# Side-chain swaps in an antibody Fv modelled against a toxin

The target was a toxin, or possibly one domain of it, from the Cyanobacteriota/Melainabacteria group. Its site combined a largely nonpolar patch with polar surroundings, including the C-terminal tail.

Target sequence: MSRLKFANTARKDLQQIHDFISEDNEVAAERVIDSLESRCRTLVDMPHVGRKRDELAPGLRSVTQGNYVILYISTASGVFIVRVLHSKMDIENIPLFDS

Starting Fv: VH: QVQLQQSGAELVKPGASVKLSCKASGYTFTSFYMYWVKQRPGQGLEWIGEINPKDGKTNFNEKFKSKATLTVDKSSSTAYMQLSSLTSEDSAVYYCTRGFPFYYWGQGTLVTVSA VL: DIQMTQSPASLSVSVGETVTITCRASENIDAALAWYQQKQGKSPQLLVYAADYVLDGVPSRFSGSGSGTQYSLKINSLQSEDFGSYYCQHLYSSPYTFGGGTKLEIK

A model of the two together, with the target as the first chain:
């Protein structure tokens, strides 16, 4: 059975996005987070839709949602969301799992 | 193809220093951290530390902070580890590996410290 | 520092048997766990990361599982080429410590 899981790093990324936006607009912050989480949920049904990012890590894939890139892997237990990063970040030298 | 080619075996005296090299090819050297791992004969693996080739910043396992020095040469795409004040405890195979996760490994360099 | 307790330290088994190797982390590592195989005189080879992502080219008889502090590597129907040493490693926070290893030997 496929499941959606978020790494601690991805949970922290989402919290930081929420906190940043909510300084100006709490409703907008919640809508952005809801859209990101909804995008992540679609990956359970179509785990191979993302661009292959094997240059970053074996089996890593990415999808975009708004100004964000969602990094994930498809595993035997489901979809594991590793990071959620702003699209302008240089993601090559970012630790994927280190919190 | 990503390759990490390490320098050859070293036979050294106690109290000396040795500098090990790890030449990277097949990827943009400055885009990924380089990691170093120790394996004593018949023993497990120990993480030594990391270096960011872009800016030379390092982070160490506290156990190795006074033993190991990590540097890079961007022009040759080569990472270095210097081990100082060698003792028999430093006799080991040393690996370089590119994270994350540690998929690409060098072939290892054997260091033997013998009187 | 996060300590990784790996068991068993050694295991003597026959071809065709099913093997389970376990790792316990001293604190939650949130599935940031890798498994390596090391054959005599060779570098470690990554088999599994993120607890249960099995790399392409790794035989399907290998599987990883676990969450929180408890993780396992399972080898179904062991083959002769599977003998060697196995290590877990967490990737959660530096230092990225390894388990003590499991030596898998032919019976």
């Amino acid at each position: 059975m496929s499941r959606l899981k978020f790494a601690n790093t991805a949970r922290k990324d989402l919290q930081q996005i929420h906190d940043f936006i909510s300084e100006d607009n709490e409703v907008a912050a919640e809508r952005v987070i809801d859209s990101l989480e909804s995008r992540c949920r679609t990956l359970v049904d179509m785990p191979h839709v993302g661009r292959k990012r094997d240059e970053l890590a074996p089996g890593l894939r990415s999808v975009t949602q708004g100004n964000y890139v969602i990094l994930y892997i498809s595993t035997a237990s489901g979809v594991f969301i590793v990071r959620v990063l702003h699209s302008k970040m240089d993601i090559e030298n970012i630790p994927l799992f280190d919190s | 193809q990503v390759q990490l080619q390490q320098s050859g075996a070293e036979l050294v005296k106690p109290g000396a220093s040795v500098k090990l090299s790890c030449k990277a090819s097949g990827y943009t050297f400055t885009s990924f951290y380089m990691y170093w791992v120790k394996q004593r004969p018949g023993q497990g693996l120990e993480w030594i530390g990391e270096i960011n080739p872009k800016d030379g910043k390092t982070n160490f396992n506290e156990k190795f902070k006074s033993k190991a020095t990590l540097t890079v040469d961007k022009s040759s795409s080569t990472a270095y580890m210097q081990l100082s004040s060698l003792t028999s405890e430093d006799s080991a195979v040393y690996y370089c590996t590119r994270g994350f996760p540690f998929y690409y490994w060098g072939q290892g360099t054997l260091v033997t410290v013998s009187a | 520092d996060i300590q990784m307790t790996q068991s068993p330290a050694s295991l003597s088994v026959s071809v065709g048997e099913t093997v389970t190797i376990t790792c316990r982390a001293s604190e939650n590592i949130d599935a940031a766990l890798a498994w390596y195989q090391q054959k005599q005189g060779k570098s470690p080879q990554l088999l599994v990361y993120a607890a249960d992502y099995v790399l392409d080219g790794v035989p399907s008889r290998f599987s990883g599982s676990g969450s929180g502090t408890q993780y396992s590597l399972k080898i179904n129907s062991l083959q002769s080429e599977d003998f060697g040493s196995y290590y877990c490693q967490h990737l959660y926070s530096s230092p990225y410590t390894f388990g003590g290893g499991t030596k898998l030997e032919i019976k």

Numbering runs sequentially along each chain, without a standard antibody scheme. Binder residues are marked VH or VL, and unmarked residues belong to the toxin. Every structure and binding outcome here was computed, and none was measured at the bench.

At the start, VL CDR2 and the adjoining framework covered Pro58, Ile73, Thr75 and Phe80, while VL CDR1 reached Asn8 and Arg11. The VH loops and VL CDR3 followed the tail from Asp90 to Ser99. Each mutant was made from, and compared with, the working design, meaning the best one up to that point.

## VH F100T and VL Y96N

The complex carrying VH F100T and VL Y96N was predicted to bind more tightly than the starting one. VH Phe100 had packed against Phe97, and VL Tyr96 had both leaned on and hydrogen bonded to Asp98. Their smaller replacements only grazed the tail, but VH Tyr33 picked up Pro95 in place of Asn93, and VL Leu91 settled against Phe97. Removing bulk may have let the tail sit more comfortably, though neither swap could claim the credit alone. Both entered the working design.

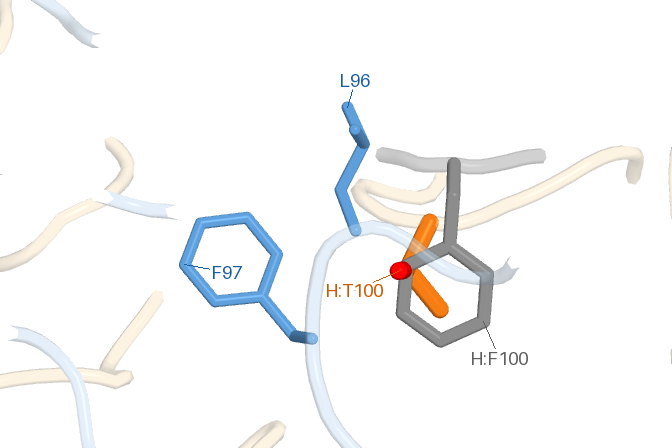
VH F100T is shown beside Leu96 and Phe97, with the old side chain in gray, the new one in orange and toxin residues in blue. Each close-up shows one of several predicted models, with close polar atoms joined by dashes; the discussion ignores those that don't recur across predictions.

## VH T100S and VH P101N

VH T100S with VH P101N was likely a setback for binding. The serine packed on Leu96, which the threonine had only brushed, while the asparagine kept the proline's faint touch on Ala57 and Pro58 but lost that on Phe97. These small differences explained little. Proline restricts the backbone, so CDR3 may have become less well organized without it. Neither swap was kept.

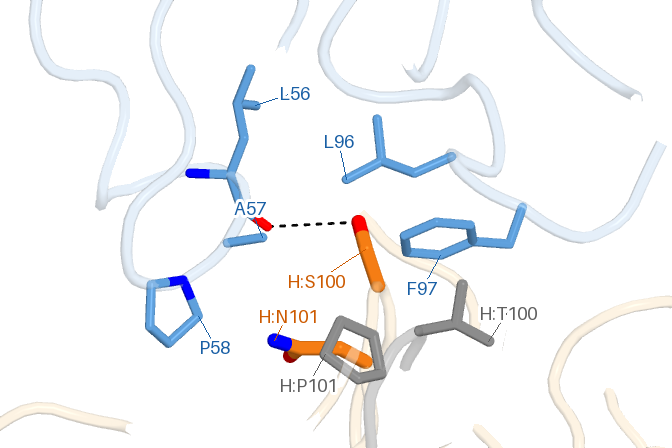
VH T100S and VH P101N are shown with Leu56, Ala57, Pro58, Leu96 and Phe97.

## VL Y53M

As I read the prediction, VL Y53M was a large loss for binding. The tyrosine had lain across Pro58, Gly59 and Ile73, whereas the methionine packed on Thr75. The pose shifted, and VL Asp52 lost its hydrogen bond to the Ser77 backbone. A flexible nonpolar chain was apparently a poor substitute for a flat ring, and the tyrosine stayed.

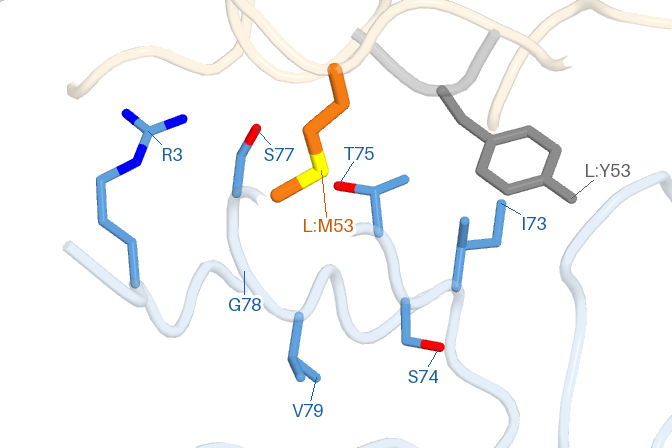
VL Y53M is shown with toxin residues including Ile73, Thr75 and Ser77.

## VH N52A and VL L91Y

With VH N52A and VL L91Y, predicted binding deteriorated sharply. Alanine could not make the hydrogen bond that VH Asn52 had formed with Asn93, and VH Thr30 also let go of that residue. VL Tyr91 still packed on Phe97 but lacked the leucine's main-chain hydrogen bond to Asp98. The tail was thus loosened at both Asn93 and Asp98, either of which could have mattered, and the pair was dropped.

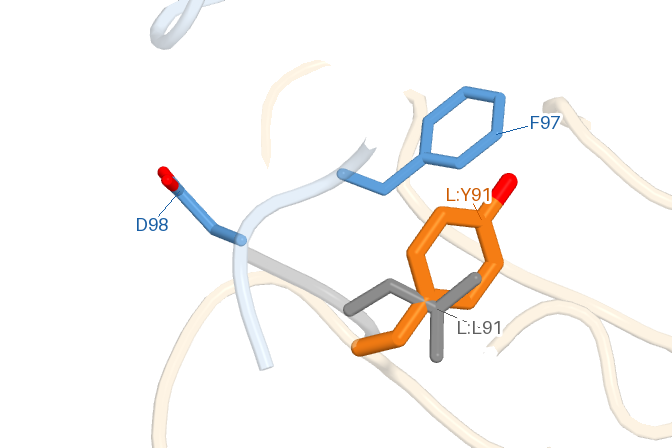
VL L91Y is shown next to Phe97 and Asp98.

## VH Y103R and VL D52Y

The complex with VH Y103R and VL D52Y was expected to bind far less tightly than the working design. VH Tyr103 had rested on Pro58, and VL Asp52 had hydrogen bonded to Thr75 and Ser77. The mutant could not be placed reliably, so its new contacts were unknown. Putting a charge against the proline and a bulky ring among the hydroxyls were both plausible causes. Neither swap was retained.

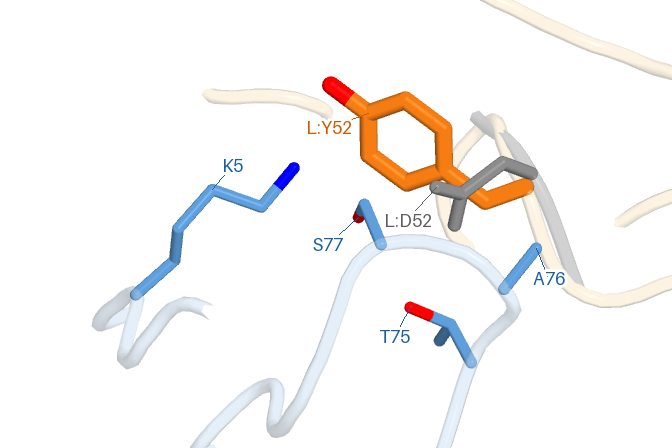
VL D52Y, laid onto the earlier design's pose, is shown with Lys5, Thr75, Ala76 and Ser77.

## VL S93E

VL S93E was likely a wash for binding. Serine and glutamate alike only skimmed Asp98, so the added negative charge probably sat too loosely against the toxin to matter. The working design kept its serine.

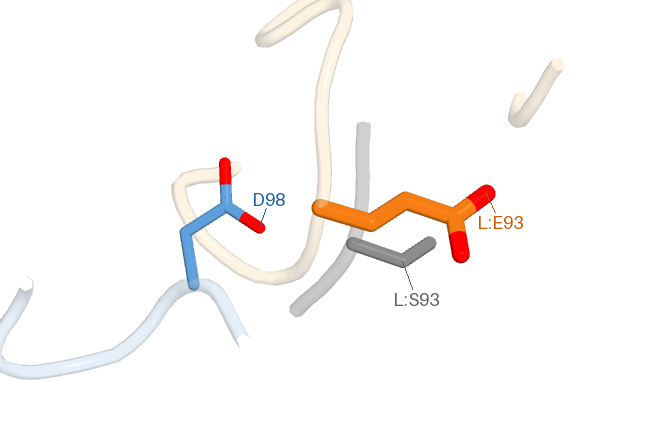
VL S93E is shown near Asp98.

## VL Y53R

To my eye, VL Y53R was a severe loss in predicted binding. The tyrosine's packing on Pro58, Gly59 and Ile73 gave way to a model with no dependable pose. Arginine has a flat end, but that end is charged and sits on a flexible stalk, which probably suited this uncharged patch badly. The swap was discarded.

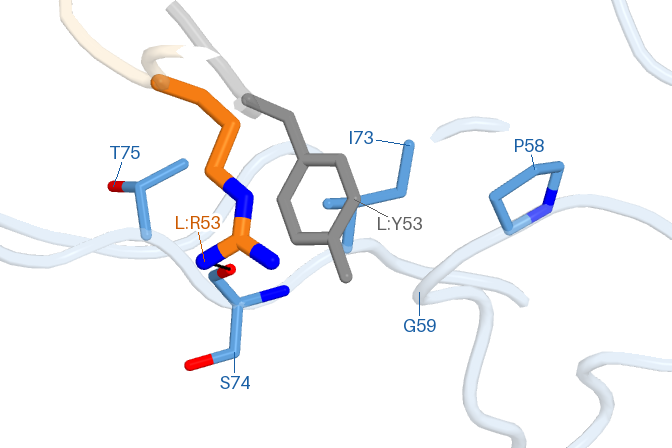
VL Y53R is shown with Pro58, Gly59, Ile73, Ser74 and Thr75.

## VL Y53N and VL S93R

For the VL Y53N and VL S93R mutant, binding probably deteriorated a great deal. Its docking was too uncertain to read contacts from. VL Ser93 had hardly met Asp98, whereas VL Tyr53 had covered Pro58, Gly59 and Ile73, so I suspected the short, polar asparagine. A contribution from the arginine could not be excluded, and both were left behind.

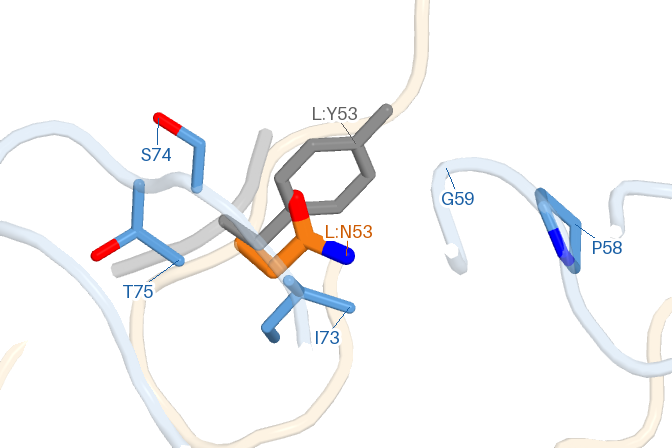
VL Y53N is shown against the Pro58, Gly59 and Ile73 surface.

## VL D52I and VL Y92H

The complex bearing VL D52I and VL Y92H was modelled as binding less tightly than the working design. Isoleucine could not replace the aspartate's hydrogen bonds to Thr75 and Ser77, and neighbouring VL Tyr53 slipped off Pro58. The histidine only brushed Asn8 and the tail, where VL Tyr92 had packed on Asn8 and hydrogen bonded to it. Either loss could have accounted for the decline, and the pair was not kept.

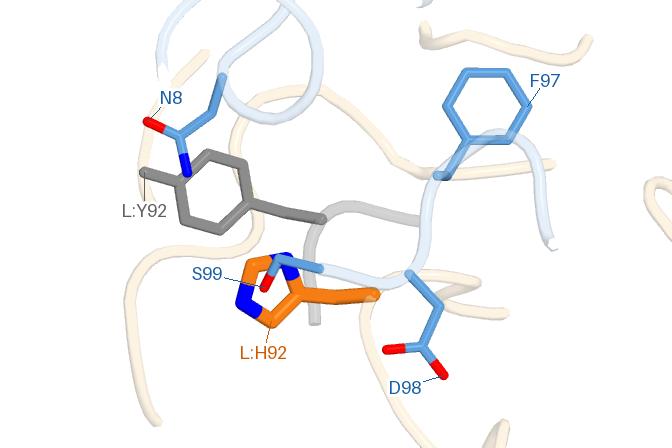
VL Y92H is shown with Asn8, Phe97, Asp98 and Ser99.

## VH Y35N and VL A31D

VH Y35N with VL A31D was likely an improvement in binding. VL Ala31 had simply packed on Phe80; the aspartate preserved that contact and added a salt bridge to Lys5. VH position 35 had no lasting contact with the toxin before or after, although VL Asn96 now hydrogen bonded to the Asp98 backbone and packed on Ser99. The charge pairing was the most direct explanation, but the VH swap might have helped indirectly. Both were carried forward.

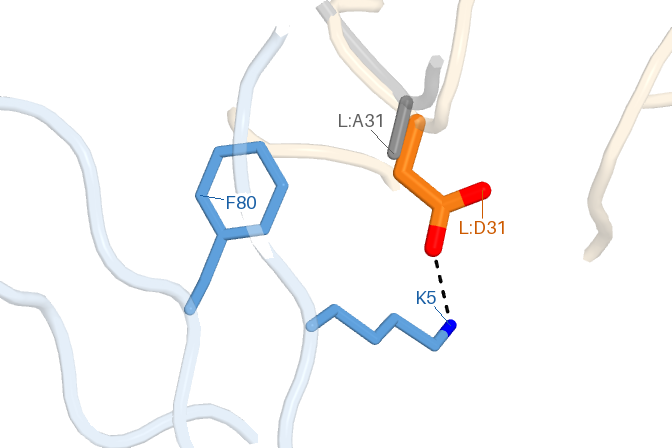
VL A31D is shown beside Lys5 and Phe80.

## VL Y49V and VL Y92R

I took VL Y49V with VL Y92R as a loss for predicted binding. VL Tyr49, a framework residue, had packed on Pro58, Ile73 and Phe97 and hydrogen bonded to the Pro58 backbone. Valine scarcely reached the patch, and VL Tyr53 lost Pro58 too. VL Arg92 kept the packing on Asn8 but brought a positive charge close to Arg11. A new hydrogen bond from VL Asp52 to the Ala76 backbone apparently did not compensate, and both tyrosines stayed.

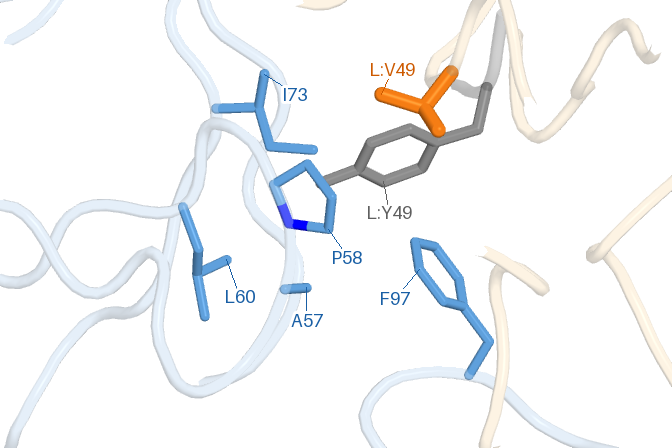
VL Y49V is shown with Ala57, Pro58, Leu60, Ile73 and Phe97.

## VL Y53T

For the VL Y53T mutant, binding probably fell steeply. The tyrosine by then spanned Pro58, Gly59, Ile73 and Thr75, and with threonine the Fv found no convincing placement. A short, branched side chain presumably could not cover that breadth, so the swap was set aside.

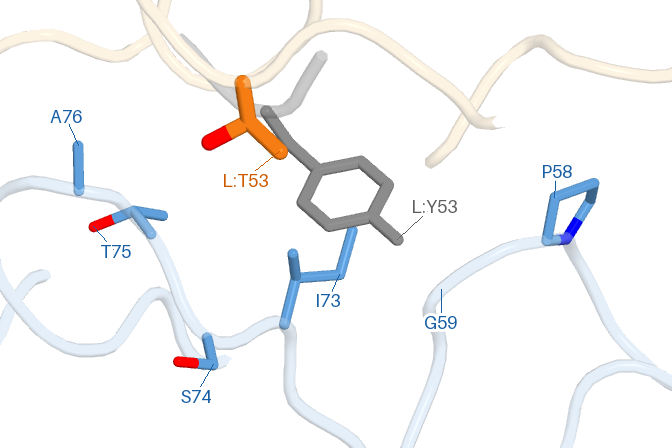
VL Y53T is shown with the Pro58 and Gly59 loop and the stretch from Ile73 to Ala76.

## VH T100F and VL N96Y

The complex with VH T100F and VL N96Y, which restored the original aromatics, was predicted to bind much less tightly than the working design. The phenylalanine packed on Asp98 as well as Phe97, which the threonine had already reached. The tyrosine hydrogen bonded to Asp98 but gave up the asparagine's hold on that residue's backbone and on Ser99.

Elsewhere VH Thr30 and VH Asn52 lost their hydrogen bonds to Asn93, while VH Glu50 lost Ser99 and ended up near the like-charged Asp98. Despite some gains, including a salt bridge from VL Asp31 to Arg3, the rings together seemed to push the tail out of register. The smaller residues remained.

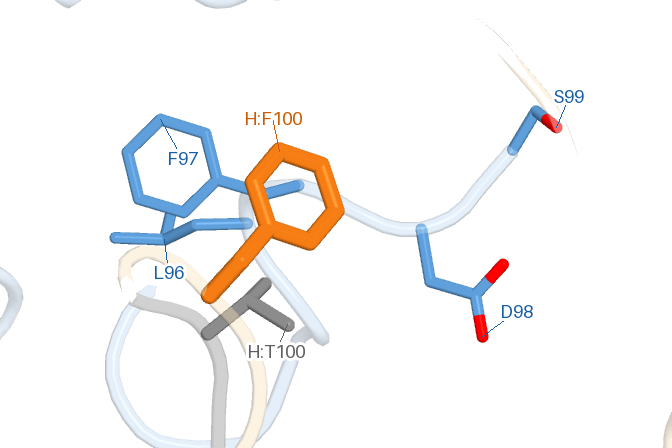
VH T100F is shown with Leu96, Phe97, Asp98 and Ser99.

## VH T100F and VL Y53T

VH T100F with VL Y53T was likely a major setback for binding. VH Thr100 had rested on Phe97 and VL Tyr53 on the patch around Pro58, but the mutant gave no trustworthy pose. VL Y53T had done the same alone, so this said little about the phenylalanine. Neither swap was adopted.

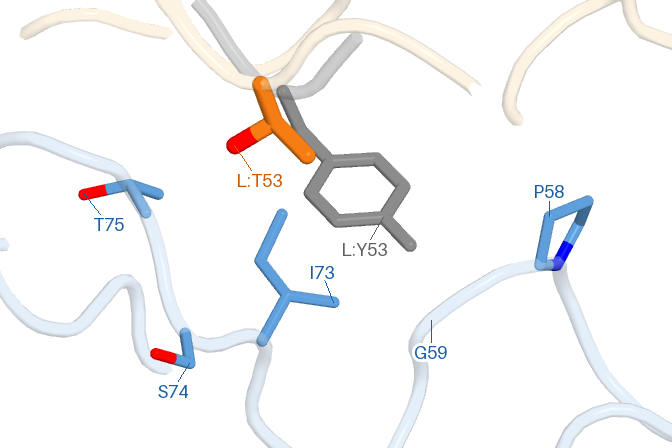
VL Y53T is shown with Pro58, Gly59, Ile73, Ser74 and Thr75.

## VL A32E

The way I read the model, VL A32E was a gain for binding. The alanine had only grazed Phe97, whereas the glutamate packed on Ala7 and Phe80 and hydrogen bonded to the Asn8 backbone. VL Asp31 left Phe80 and added a salt bridge to Arg3, VL Tyr92 gained a backbone hydrogen bond to Asn8, and VH Glu50 packed on Ser99. The glutamate formed no salt bridge itself, so its value probably lay in its reach and its ability to accept a hydrogen bond. It joined the working design.

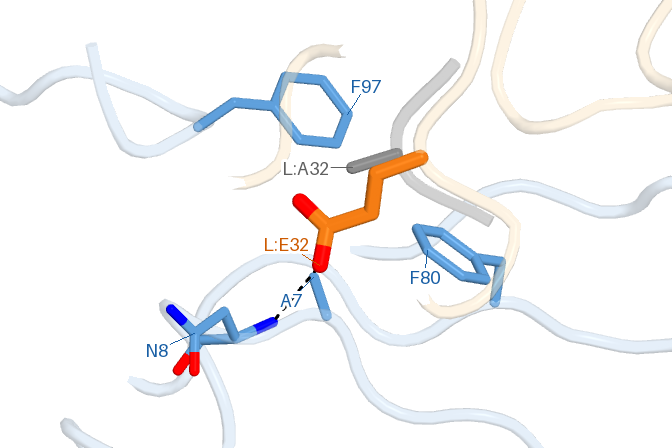
VL A32E is shown with Ala7, Asn8, Phe80 and Phe97.

## VH Y33A and VH T100F

With VH Y33A and VH T100F, binding probably deteriorated. The alanine gave up the tyrosine's packing on Pro95. The phenylalanine pressed on Phe97 and Ser99, which the threonine had touched only lightly, yet VH Thr30 and VH Ser31 lost hydrogen bonds to Asn93 and Glu92, and VH Glu50 lost its packing on Ser99. Closer contact at one point seemed not to repay a looser tail, and the pair was dropped.

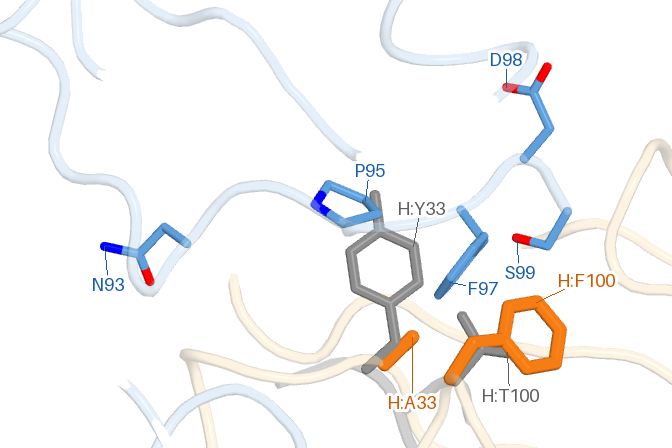
VH T100F and VH Y33A are shown with Asn93, Pro95, Phe97, Asp98 and Ser99.

## VL D30W and VL Y49M

The complex with VL D30W and VL Y49M was computed to bind far less tightly than the working design. Tryptophan traded the aspartate's salt bridge with Arg11 for glancing contact with Arg11 and Phe80. Methionine held on to Ile73 but lost the tyrosine's contacts with Pro58 and Phe97. VL Asp31 also lost Arg3, and VL Tyr53 came off Pro58. Both the charged rim and the nonpolar patch appeared to suffer, and neither swap was kept.

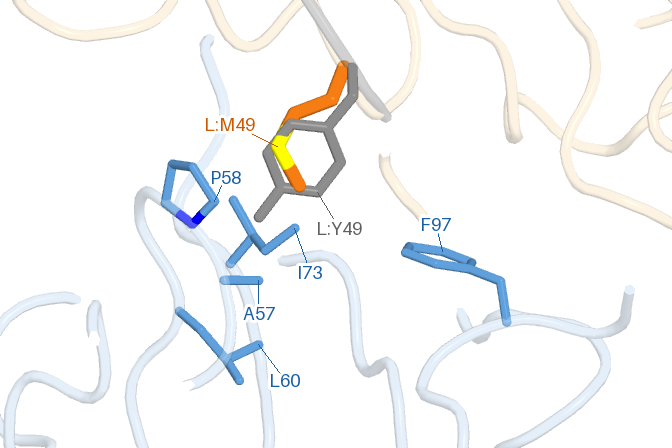
VL Y49M is shown with Ala57, Pro58, Leu60, Ile73 and Phe97.

## The resulting design

The best design carried VH Y35N and F100T together with VL A31D, A32E and Y96N. It was predicted to bind far better than the start, with a confidently modelled interface.

Final Fv: VH: QVQLQQSGAELVKPGASVKLSCKASGYTFTSFYMNWVKQRPGQGLEWIGEINPKDGKTNFNEKFKSKATLTVDKSSSTAYMQLSSLTSEDSAVYYCTRGTPFYYWGQGTLVTVSA VL: DIQMTQSPASLSVSVGETVTITCRASENIDDELAWYQQKQGKSPQLLVYAADYVLDGVPSRFSGSGSGTQYSLKINSLQSEDFGSYYCQHLYSSPNTFGGGTKLEIK

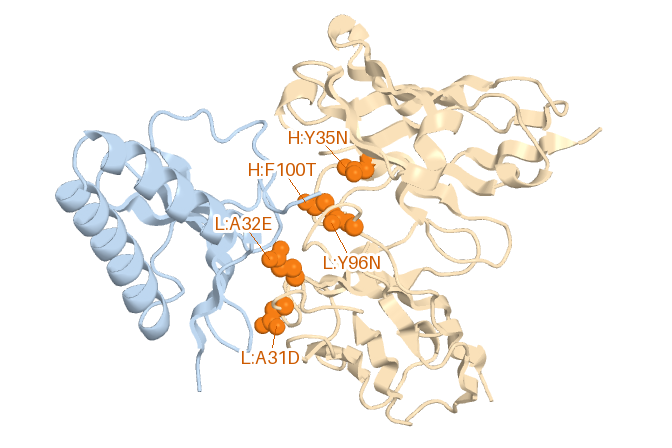
The whole final complex is shown with the toxin in pale blue, the Fv in pale orange and the side chains that differ from the start as orange spheres.

## What this toxin wanted from a binder

The predictions favored aromatic cover over Pro58 and Ile73. VL Tyr53 had the strongest case, since methionine, arginine and threonine each cost heavily alone, although no other ring was tried. VL Tyr49 and VH Tyr103 shared that patch but were changed only alongside other swaps.

They also favored an acidic VL CDR1, with VL Asp30 facing Arg11, VL Asp31 facing Arg3 and Lys5, and VL Glu32 reaching the Asn8 backbone. At the edges, the preferred designs kept VL Asp52 bonded to Thr75 and Ser77, and VL Tyr92 against Asn8.

Along the tail, the models preferred small polar residues at VH 100 and VL 96, taken as a pair, while retaining VH Tyr33 on Pro95, VH Asn52 on Asn93, and VH Pro101 and VL Leu91 on Phe97. The changes to avoid, on these predictions, were stripping the rings from the Pro58 patch, crowding the tail, removing the hydrogen bonds at the edges and bringing positive charge near Arg11.